Side-chain preferences of a minibinder against a glyoxalase-related protein

The target is a glyoxalase-related protein domain-containing protein.

Target sequence: MSFSLDTPSAHSLKSEAKALRAQRDQAGENLSHGAALEAVARSHGYRDWNTARAALPDRVVSPWQVGSRVKGFYLDQPFSGMLIGVQLLGNMQSYTVTIQFDEPVNVTPTFMFAALRHRVVSTIDLHGISNAMRGNGNPQLVLKRA

Starting binder sequence: MRIEFFKKIDGITAIAYLDEDGIFNMTIDFENGEIVTARVKVDPSSDLEEIFLEFIEEIIKINQ

Modelled complex:
Amino acid sequence: MSFSLDTPSAHSLKSEAKALRAQRDQAGENLSHGAALEAVARSHGYRDWNTARAALPDRVVSPWQVGSRVKGFYLDQPFSGMLIGVQLLGNMQSYTVTIQFDEPVNVTPTFMFAALRHRVVSTIDLHGISNAMRGNGNPQLVLKRA
Amino acid sequence: MRIEFFKKIDGITAIAYLDEDGIFNMTIDFENGEIVTARVKVDPSSDLEEIFLEFIEEIIKINQ
Repeated sequence: MSFSLDTPSAHSLKSEAKALRAQRDQAGENLSHGAALEAVARSHGYRDWNTARAALPDRVVSPWQVGSRVKGFYLDQPFSGMLIGVQLLGNMQSYTVTIQFDEPVNVTPTFMFAALRHRVVSTIDLHGISNAMRGNGNPQLVLKRA
Repeated sequence: MRIEFFKKIDGITAIAYLDEDGIFNMTIDFENGEIVTARVKVDPSSDLEEIFLEFIEEIIKINQ
């Protein structure tokens, strides 16, 4: 399984540069902020950071809008529904979403009776993958535009 | 609707009632907006309060 960023931005490259600095610092190297930005820009095929910044949007426009139809998987069960809440988190890379399911999802398949979730709140990344995971390693929520 | 059981604790509000068809209806509303329901066919020997409390406990456990 692999994740890919659909759209690079100046913000996302700065985040990569910060991660690169943290990695090098952990290895005992003192990589400057400017050098990290240049390295990240070149890894994306740009001549330098100034060129990358000029060619990229400051941020990716949100893929998630209140009122839109959504589909996907919740607890590995397919669903369809409506996105009724969206909040971009402070890291600018994650969203808290509220989904109203068209048909509720049974969240207690082994309990004495079925308990049905009608509305779920979850934190997802830009690709619609929740940070919460099931015991089998799958994301608890995979959100797609309908 | 006649509410037979009500419980409000940190982050949730739970209600339950028995309808005219003999179905015990339970709803949990979470403060964050999540909603869970259950509908259970019951008989005269059922301990409705016990069922209600077990529902709440299970759903809280799942949300951990």

All structures and changes in binding described here come from computation, not measurement.

The first design mutates phenylalanine 55 to tryptophan in the binder's helix, where the original ring rests against target Phe113 and Ala115. The prediction flags this mutation as probably binding far more loosely than the parent sequence, and it is discarded. No reliable bound arrangement emerges, so the new contacts are unknown, but the larger indole may not fit the available space.

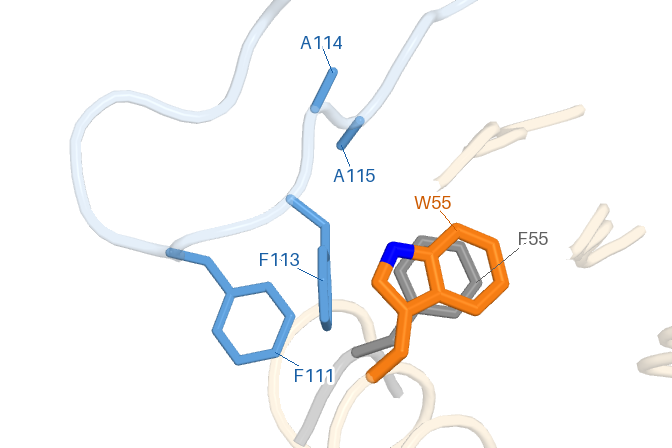
Phenylalanine 55 to tryptophan, with the old side chain in gray, the new one in orange, and target Phe111, Phe113, Ala114 and Ala115 in blue. Throughout, dashed lines are the polar contacts of just the one model drawn; the discussion ignores those that don't recur across predictions.

The second design changes isoleucine 35 to glutamine in the binder's fourth strand. Ile35 forms backbone hydrogen bonds with target His118 and Arg119 and lies against both. Predicted binding strength seems lower than for the parent sequence, so isoleucine stays. The variant cannot be placed on the target with confidence; a flexible, polar side chain perhaps covers these residues less well.

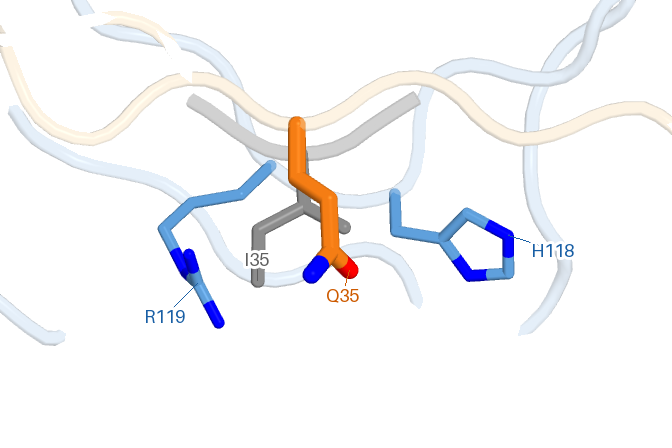
Isoleucine 35 to glutamine, beside target His118 and Arg119.

Mutating isoleucine 62 to phenylalanine alters a residue near the end of the binder's helix that touches target Val107. In the model, this variant looks like a worse binder than the parent sequence and is set aside. Phe62 reaches target Leu75 as well as Val107, and binder Glu34 gains a salt bridge to target Arg117, but binder Phe55 loses target Ala115. The bulky ring may disturb the seating of the helix.

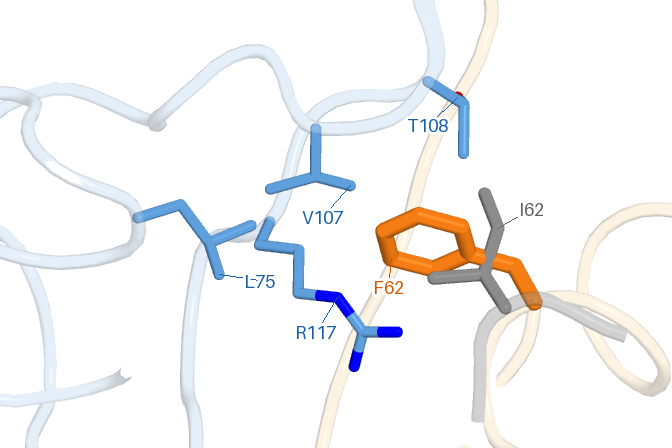
Isoleucine 62 to phenylalanine, with target Leu75, Val107, Thr108 and Arg117.

At the neighboring helix position, asparagine 63 to aspartate replaces an amide that hydrogen-bonds to target Arg117. For the binder carrying this mutation, computed association is favored over that of the parent sequence, and Asp63 is carried forward. The hydrogen bond becomes a salt bridge. Aspartate has nearly the shape of asparagine, so the gain probably comes from pairing its negative charge with the positive arginine.

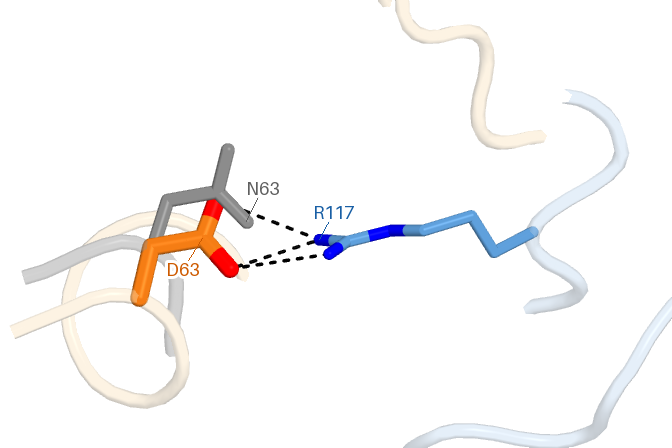
Asparagine 63 to aspartate, beside target Arg117.

The next design combines phenylalanine 55 to valine with glutamate 58 to aspartate, both in the binder's helix. Phe55 contacts target Phe113 and Ala115, while Glu58 lies against target Phe111. The pair is flagged as probably looser in predicted binding than the parent sequence, and neither mutation is kept. Val55 retains only target Phe113, and Asp58 leaves Phe111 and merely grazes Phe113. Binder Met26 and Ile51 also lose that ring, and binder Glu34 loses a contact with target Arg119. The shorter side chains likely underfill the interface, although their effects cannot be separated here.

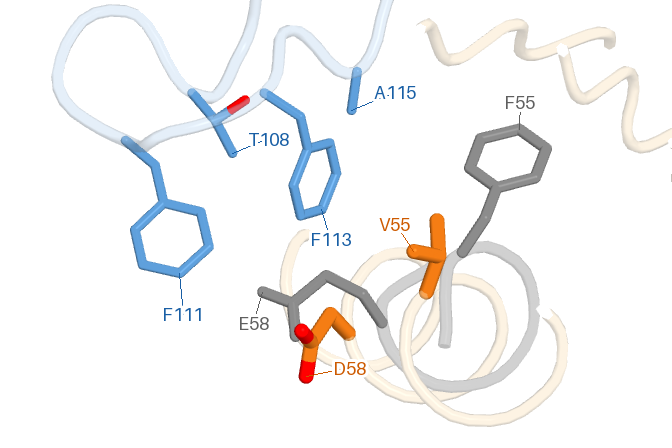
Phenylalanine 55 to valine and glutamate 58 to aspartate, with target Thr108, Phe111, Phe113 and Ala115.

Changing isoleucine 62 to valine trims the binder side chain that meets target Val107. The modelled variant looks like a better binder than the parent sequence, and Val62 is retained alongside Asp63. Valine only brushes target Val107 and Thr108, so added contact does not explain the gain. Together with the phenylalanine result, this suggests that the helix sits best with little bulk here.

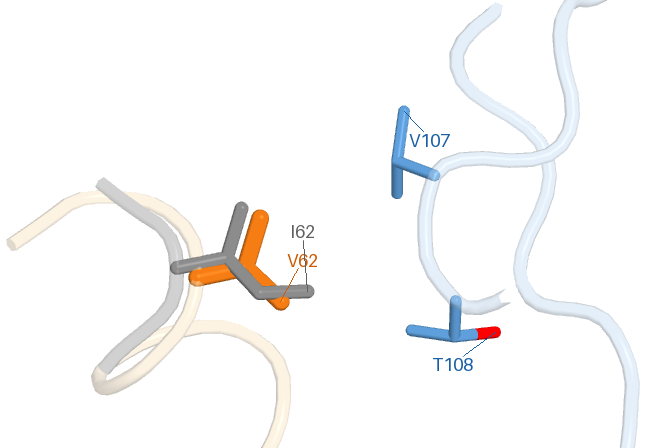
Isoleucine 62 to valine, near target Val107 and Thr108.

Glutamate 58 to histidine puts a ring at the binder helix position resting on target Phe111. Predicted association is strongly disfavored relative to the parent sequence, which is kept. There is no dependable model of the complex, but histidine may lack the reach, flexibility or charge that suits glutamate to this position.

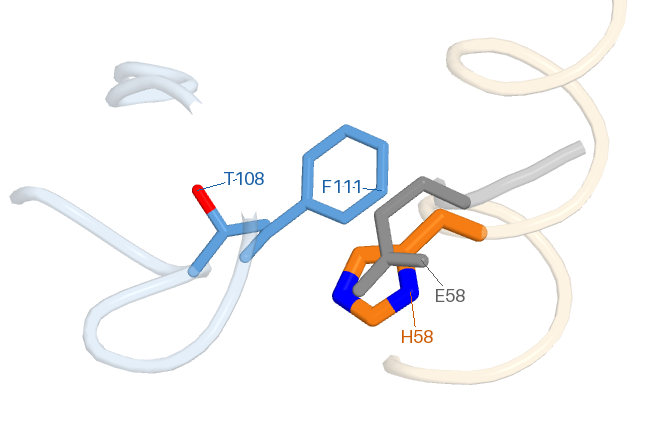
Glutamate 58 to histidine, with target Thr108 and Phe111.

Another design mutates phenylalanine 55 to leucine, making the binder's contact with target Phe113 and Ala115 aliphatic. The calculation marks it as probably much looser than the parent sequence, and Phe55 remains. Leucine still meets target Phe113 but not Ala115. As in the design containing Val55, binder Met26 and Ile51 lose target Phe113, and binder Glu34 loses target Arg119. Since tryptophan also fares poorly, the particular size and shape of phenylalanine appear to organize this hydrophobic cluster.

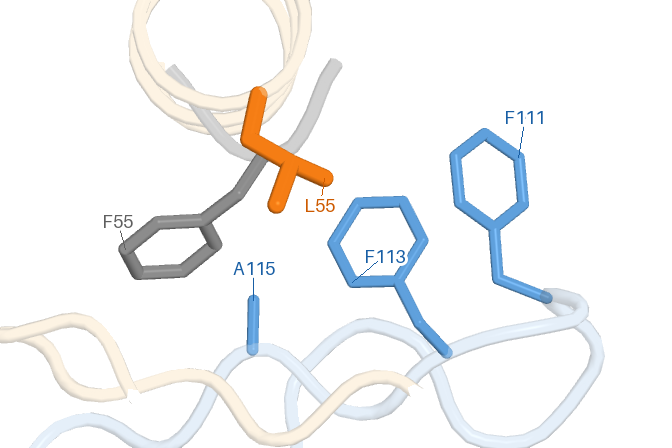
Phenylalanine 55 to leucine, with target Phe111, Phe113 and Ala115.

Isoleucine 35 to tryptophan is then paired with phenylalanine 55 to leucine. In the parent sequence, Ile35 bonds to the backbone of target His118 and Arg119 and leans on the latter, while Phe55 meets target Phe113 and Ala115. Computed binding strength seems far lower than for the parent sequence, and both mutations are dropped. The binder shifts, with Trp35 keeping the backbone bonds and covering both His118 and Arg119. Binder Gly33 gains a backbone hydrogen bond to target Arg119, and binder Val62 settles against target Thr108. However, Leu55 misses target Ala115, binder Met26 loses target Phe113, and binder Glu34 loses both target Arg117 and Arg119. Leu55 alone causes a large predicted loss, so the result says little about tryptophan.

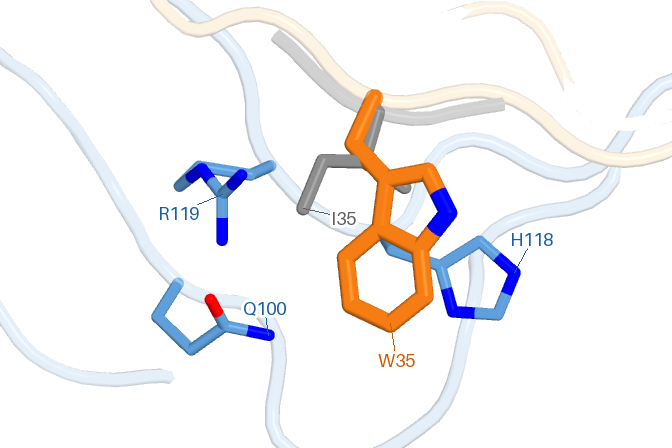
Isoleucine 35 to tryptophan, with target Gln100, His118 and Arg119.

Glutamate 58 to aspartate, now made alone, shortens the binder side chain lying on target Phe111. The variant looks, by prediction, like a far worse binder than the parent sequence and is not adopted. Its position on the target is uncertain. Because the charge is preserved, the extra length of glutamate probably matters, perhaps for reaching the aromatic ring.

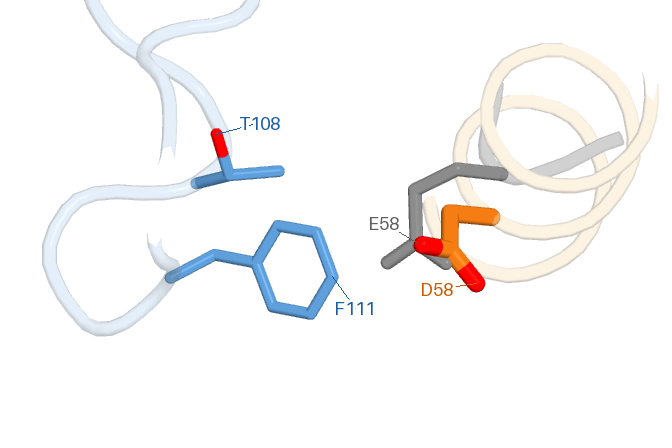
Glutamate 58 to aspartate, with target Thr108 and Phe111.

One helical turn away, glutamate 54 to aspartate shortens a binder residue that only skims target Phe111 and Met112. Expected association is on par with that of the parent sequence, which stays unchanged. Asp54 makes the same faint contacts, suggesting that length matters little at this edge of the interface.

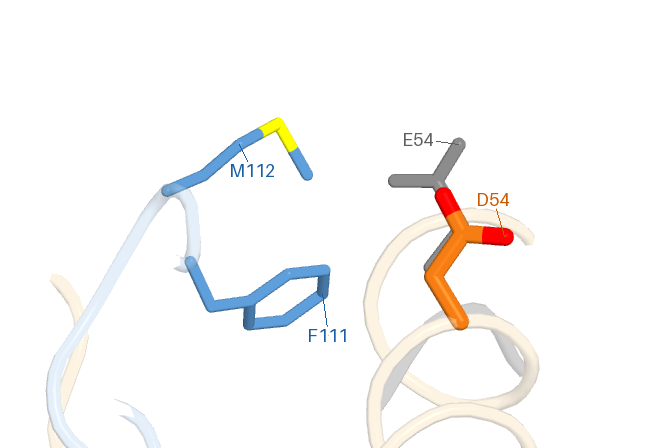
Glutamate 54 to aspartate, near target Phe111 and Met112.

In the binder's fourth strand, alanine 38 to isoleucine enlarges a side chain in contact with target Phe113. The prediction flags this design as probably far looser than the parent sequence, so alanine is retained. No trustworthy binding geometry is found. A branched side chain plausibly takes up room that the target's ring needs.

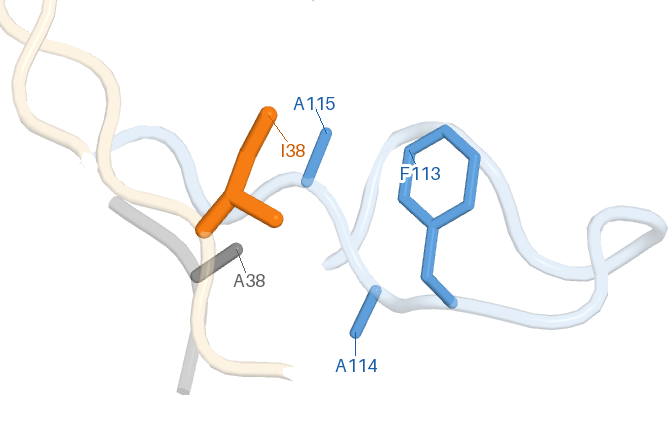
Alanine 38 to isoleucine, with target Phe113, Ala114 and Ala115.

Glutamate 34 to histidine lies in the same binder strand. In the parent sequence, Glu34 forms a salt bridge with target Arg117, lies along Arg119, Val120 and Val121, and hydrogen-bonds to the Val121 backbone. Predicted binding strength seems much lower than for the parent sequence, and the mutation is discarded. The new contacts cannot be assigned reliably, but a largely neutral ring is unlikely to replace the carboxylate's interactions.

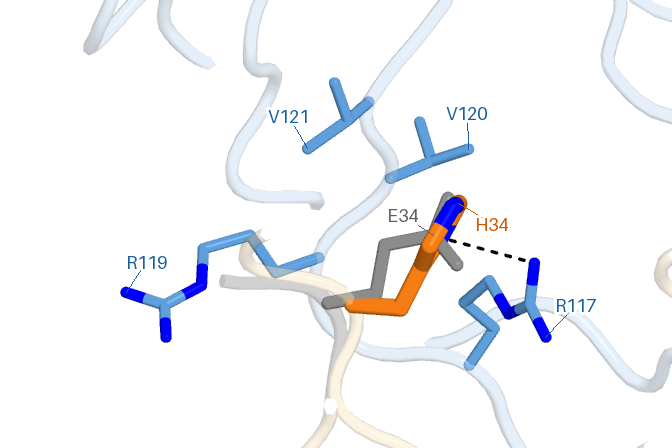
Glutamate 34 to histidine, with target Arg117, Arg119, Val120 and Val121.

Isoleucine 35 to tyrosine is combined with glutamate 54 to alanine. Binder Ile35 pairs with the backbone of target His118 and Arg119 and rests on Arg119, while binder Glu54 lightly touches target Phe111 and Met112. The modelled variant looks like a better binder than the parent sequence, and both mutations are carried forward. Tyr35 hydrogen-bonds to target Gln100 and lies against His118 and Arg119, keeping the backbone bond with His118. Binder Gly33 now makes a backbone hydrogen bond to target Arg119, binder Val36 gains target Leu116, and Ala54 just grazes target Phe111. Tyrosine's broad ring and polar tip offer a plausible explanation, but neither mutation is tested alone, so the gain belongs to the pair.

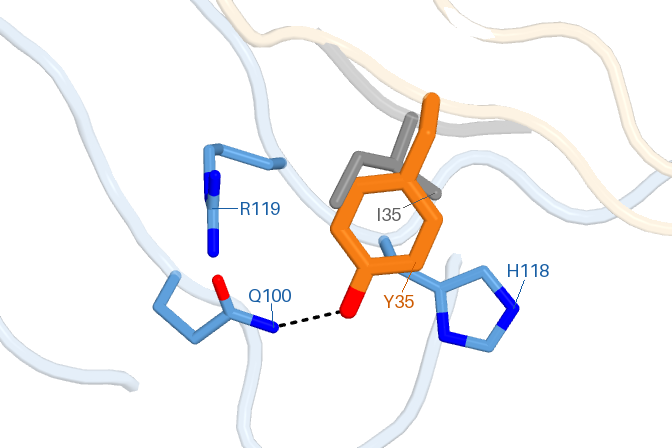
Isoleucine 35 to tyrosine, with target Gln100, His118 and Arg119.

Serine 45 to glycine falls in a binder loop, at a position without persistent target contact. Computed association is comparable to that of the parent sequence, and serine stays. Glycine likewise makes no lasting contact, which probably explains the tolerance.

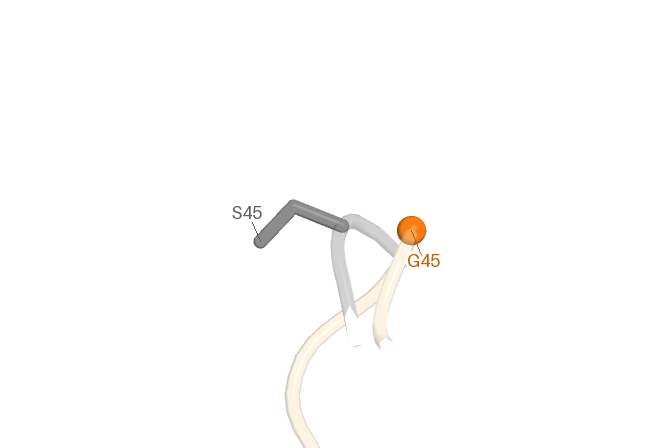
Serine 45 to glycine, with no target residue near enough to show.

In the same loop, aspartate 43 to asparagine and proline 44 to glutamate replace binder residues that do not consistently touch the target. The design is flagged as probably indistinguishable from the parent sequence in predicted binding and is not adopted. Neither new residue engages the target, so the changes are presumably too remote to matter.

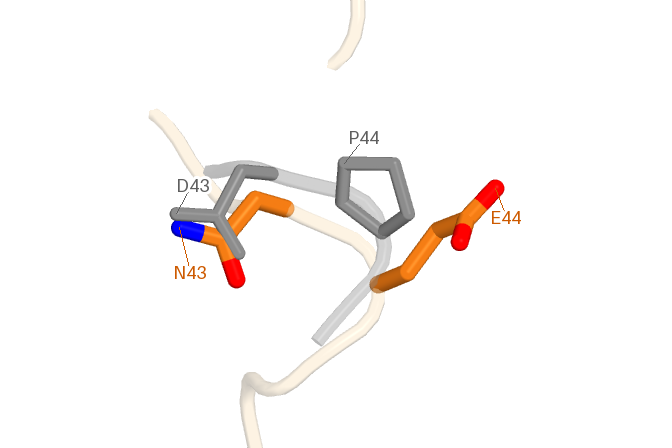
Aspartate 43 to asparagine and proline 44 to glutamate, with no target residue close enough to draw.

The best design overall carries isoleucine 35 to tyrosine, glutamate 54 to alanine, isoleucine 62 to valine and asparagine 63 to aspartate. It is predicted to bind far better than the starting binder, and its interface is modelled with confidence.

Final binder sequence: MRIEFFKKIDGITAIAYLDEDGIFNMTIDFENGEYVTARVKVDPSSDLEEIFLAFIEEIIKVDQ

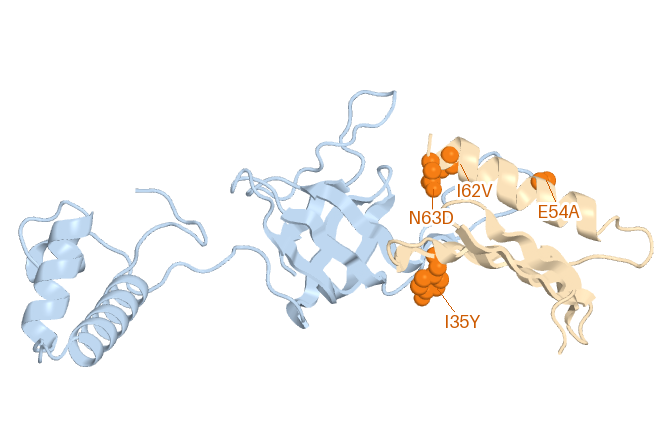
The final complex, with the target in pale blue, the binder in pale orange and the side chains that differ from the start as orange spheres.

The predictions favor a binder that pairs a strand with target residues 116 to 121 and surrounds target Phe113 with hydrophobic side chains. Binder Gly33, Tyr35 and Thr37 supply backbone hydrogen bonds, and tyrosine at position 35, favored together with Ala54, also reaches target Gln100. Binder Met26, Ala38, Val40, Ile51 and Phe55 enclose the target's ring, with a small residue preferred at position 38 and phenylalanine at 55. Acidic residues at binder positions 34 and 63 complement target Arg117, a full-length glutamate at 58 meets target Phe111, and a compact valine at 62 suits target Val107.

In the binder, the predictions disfavor added bulk at positions 38 and 62, larger or smaller replacements for Phe55, aspartate or histidine at 58, histidine at 34 and glutamine at 35. Shortening Glu54 to aspartate and the tested changes to loop positions 43 to 45 leave predicted binding essentially unchanged.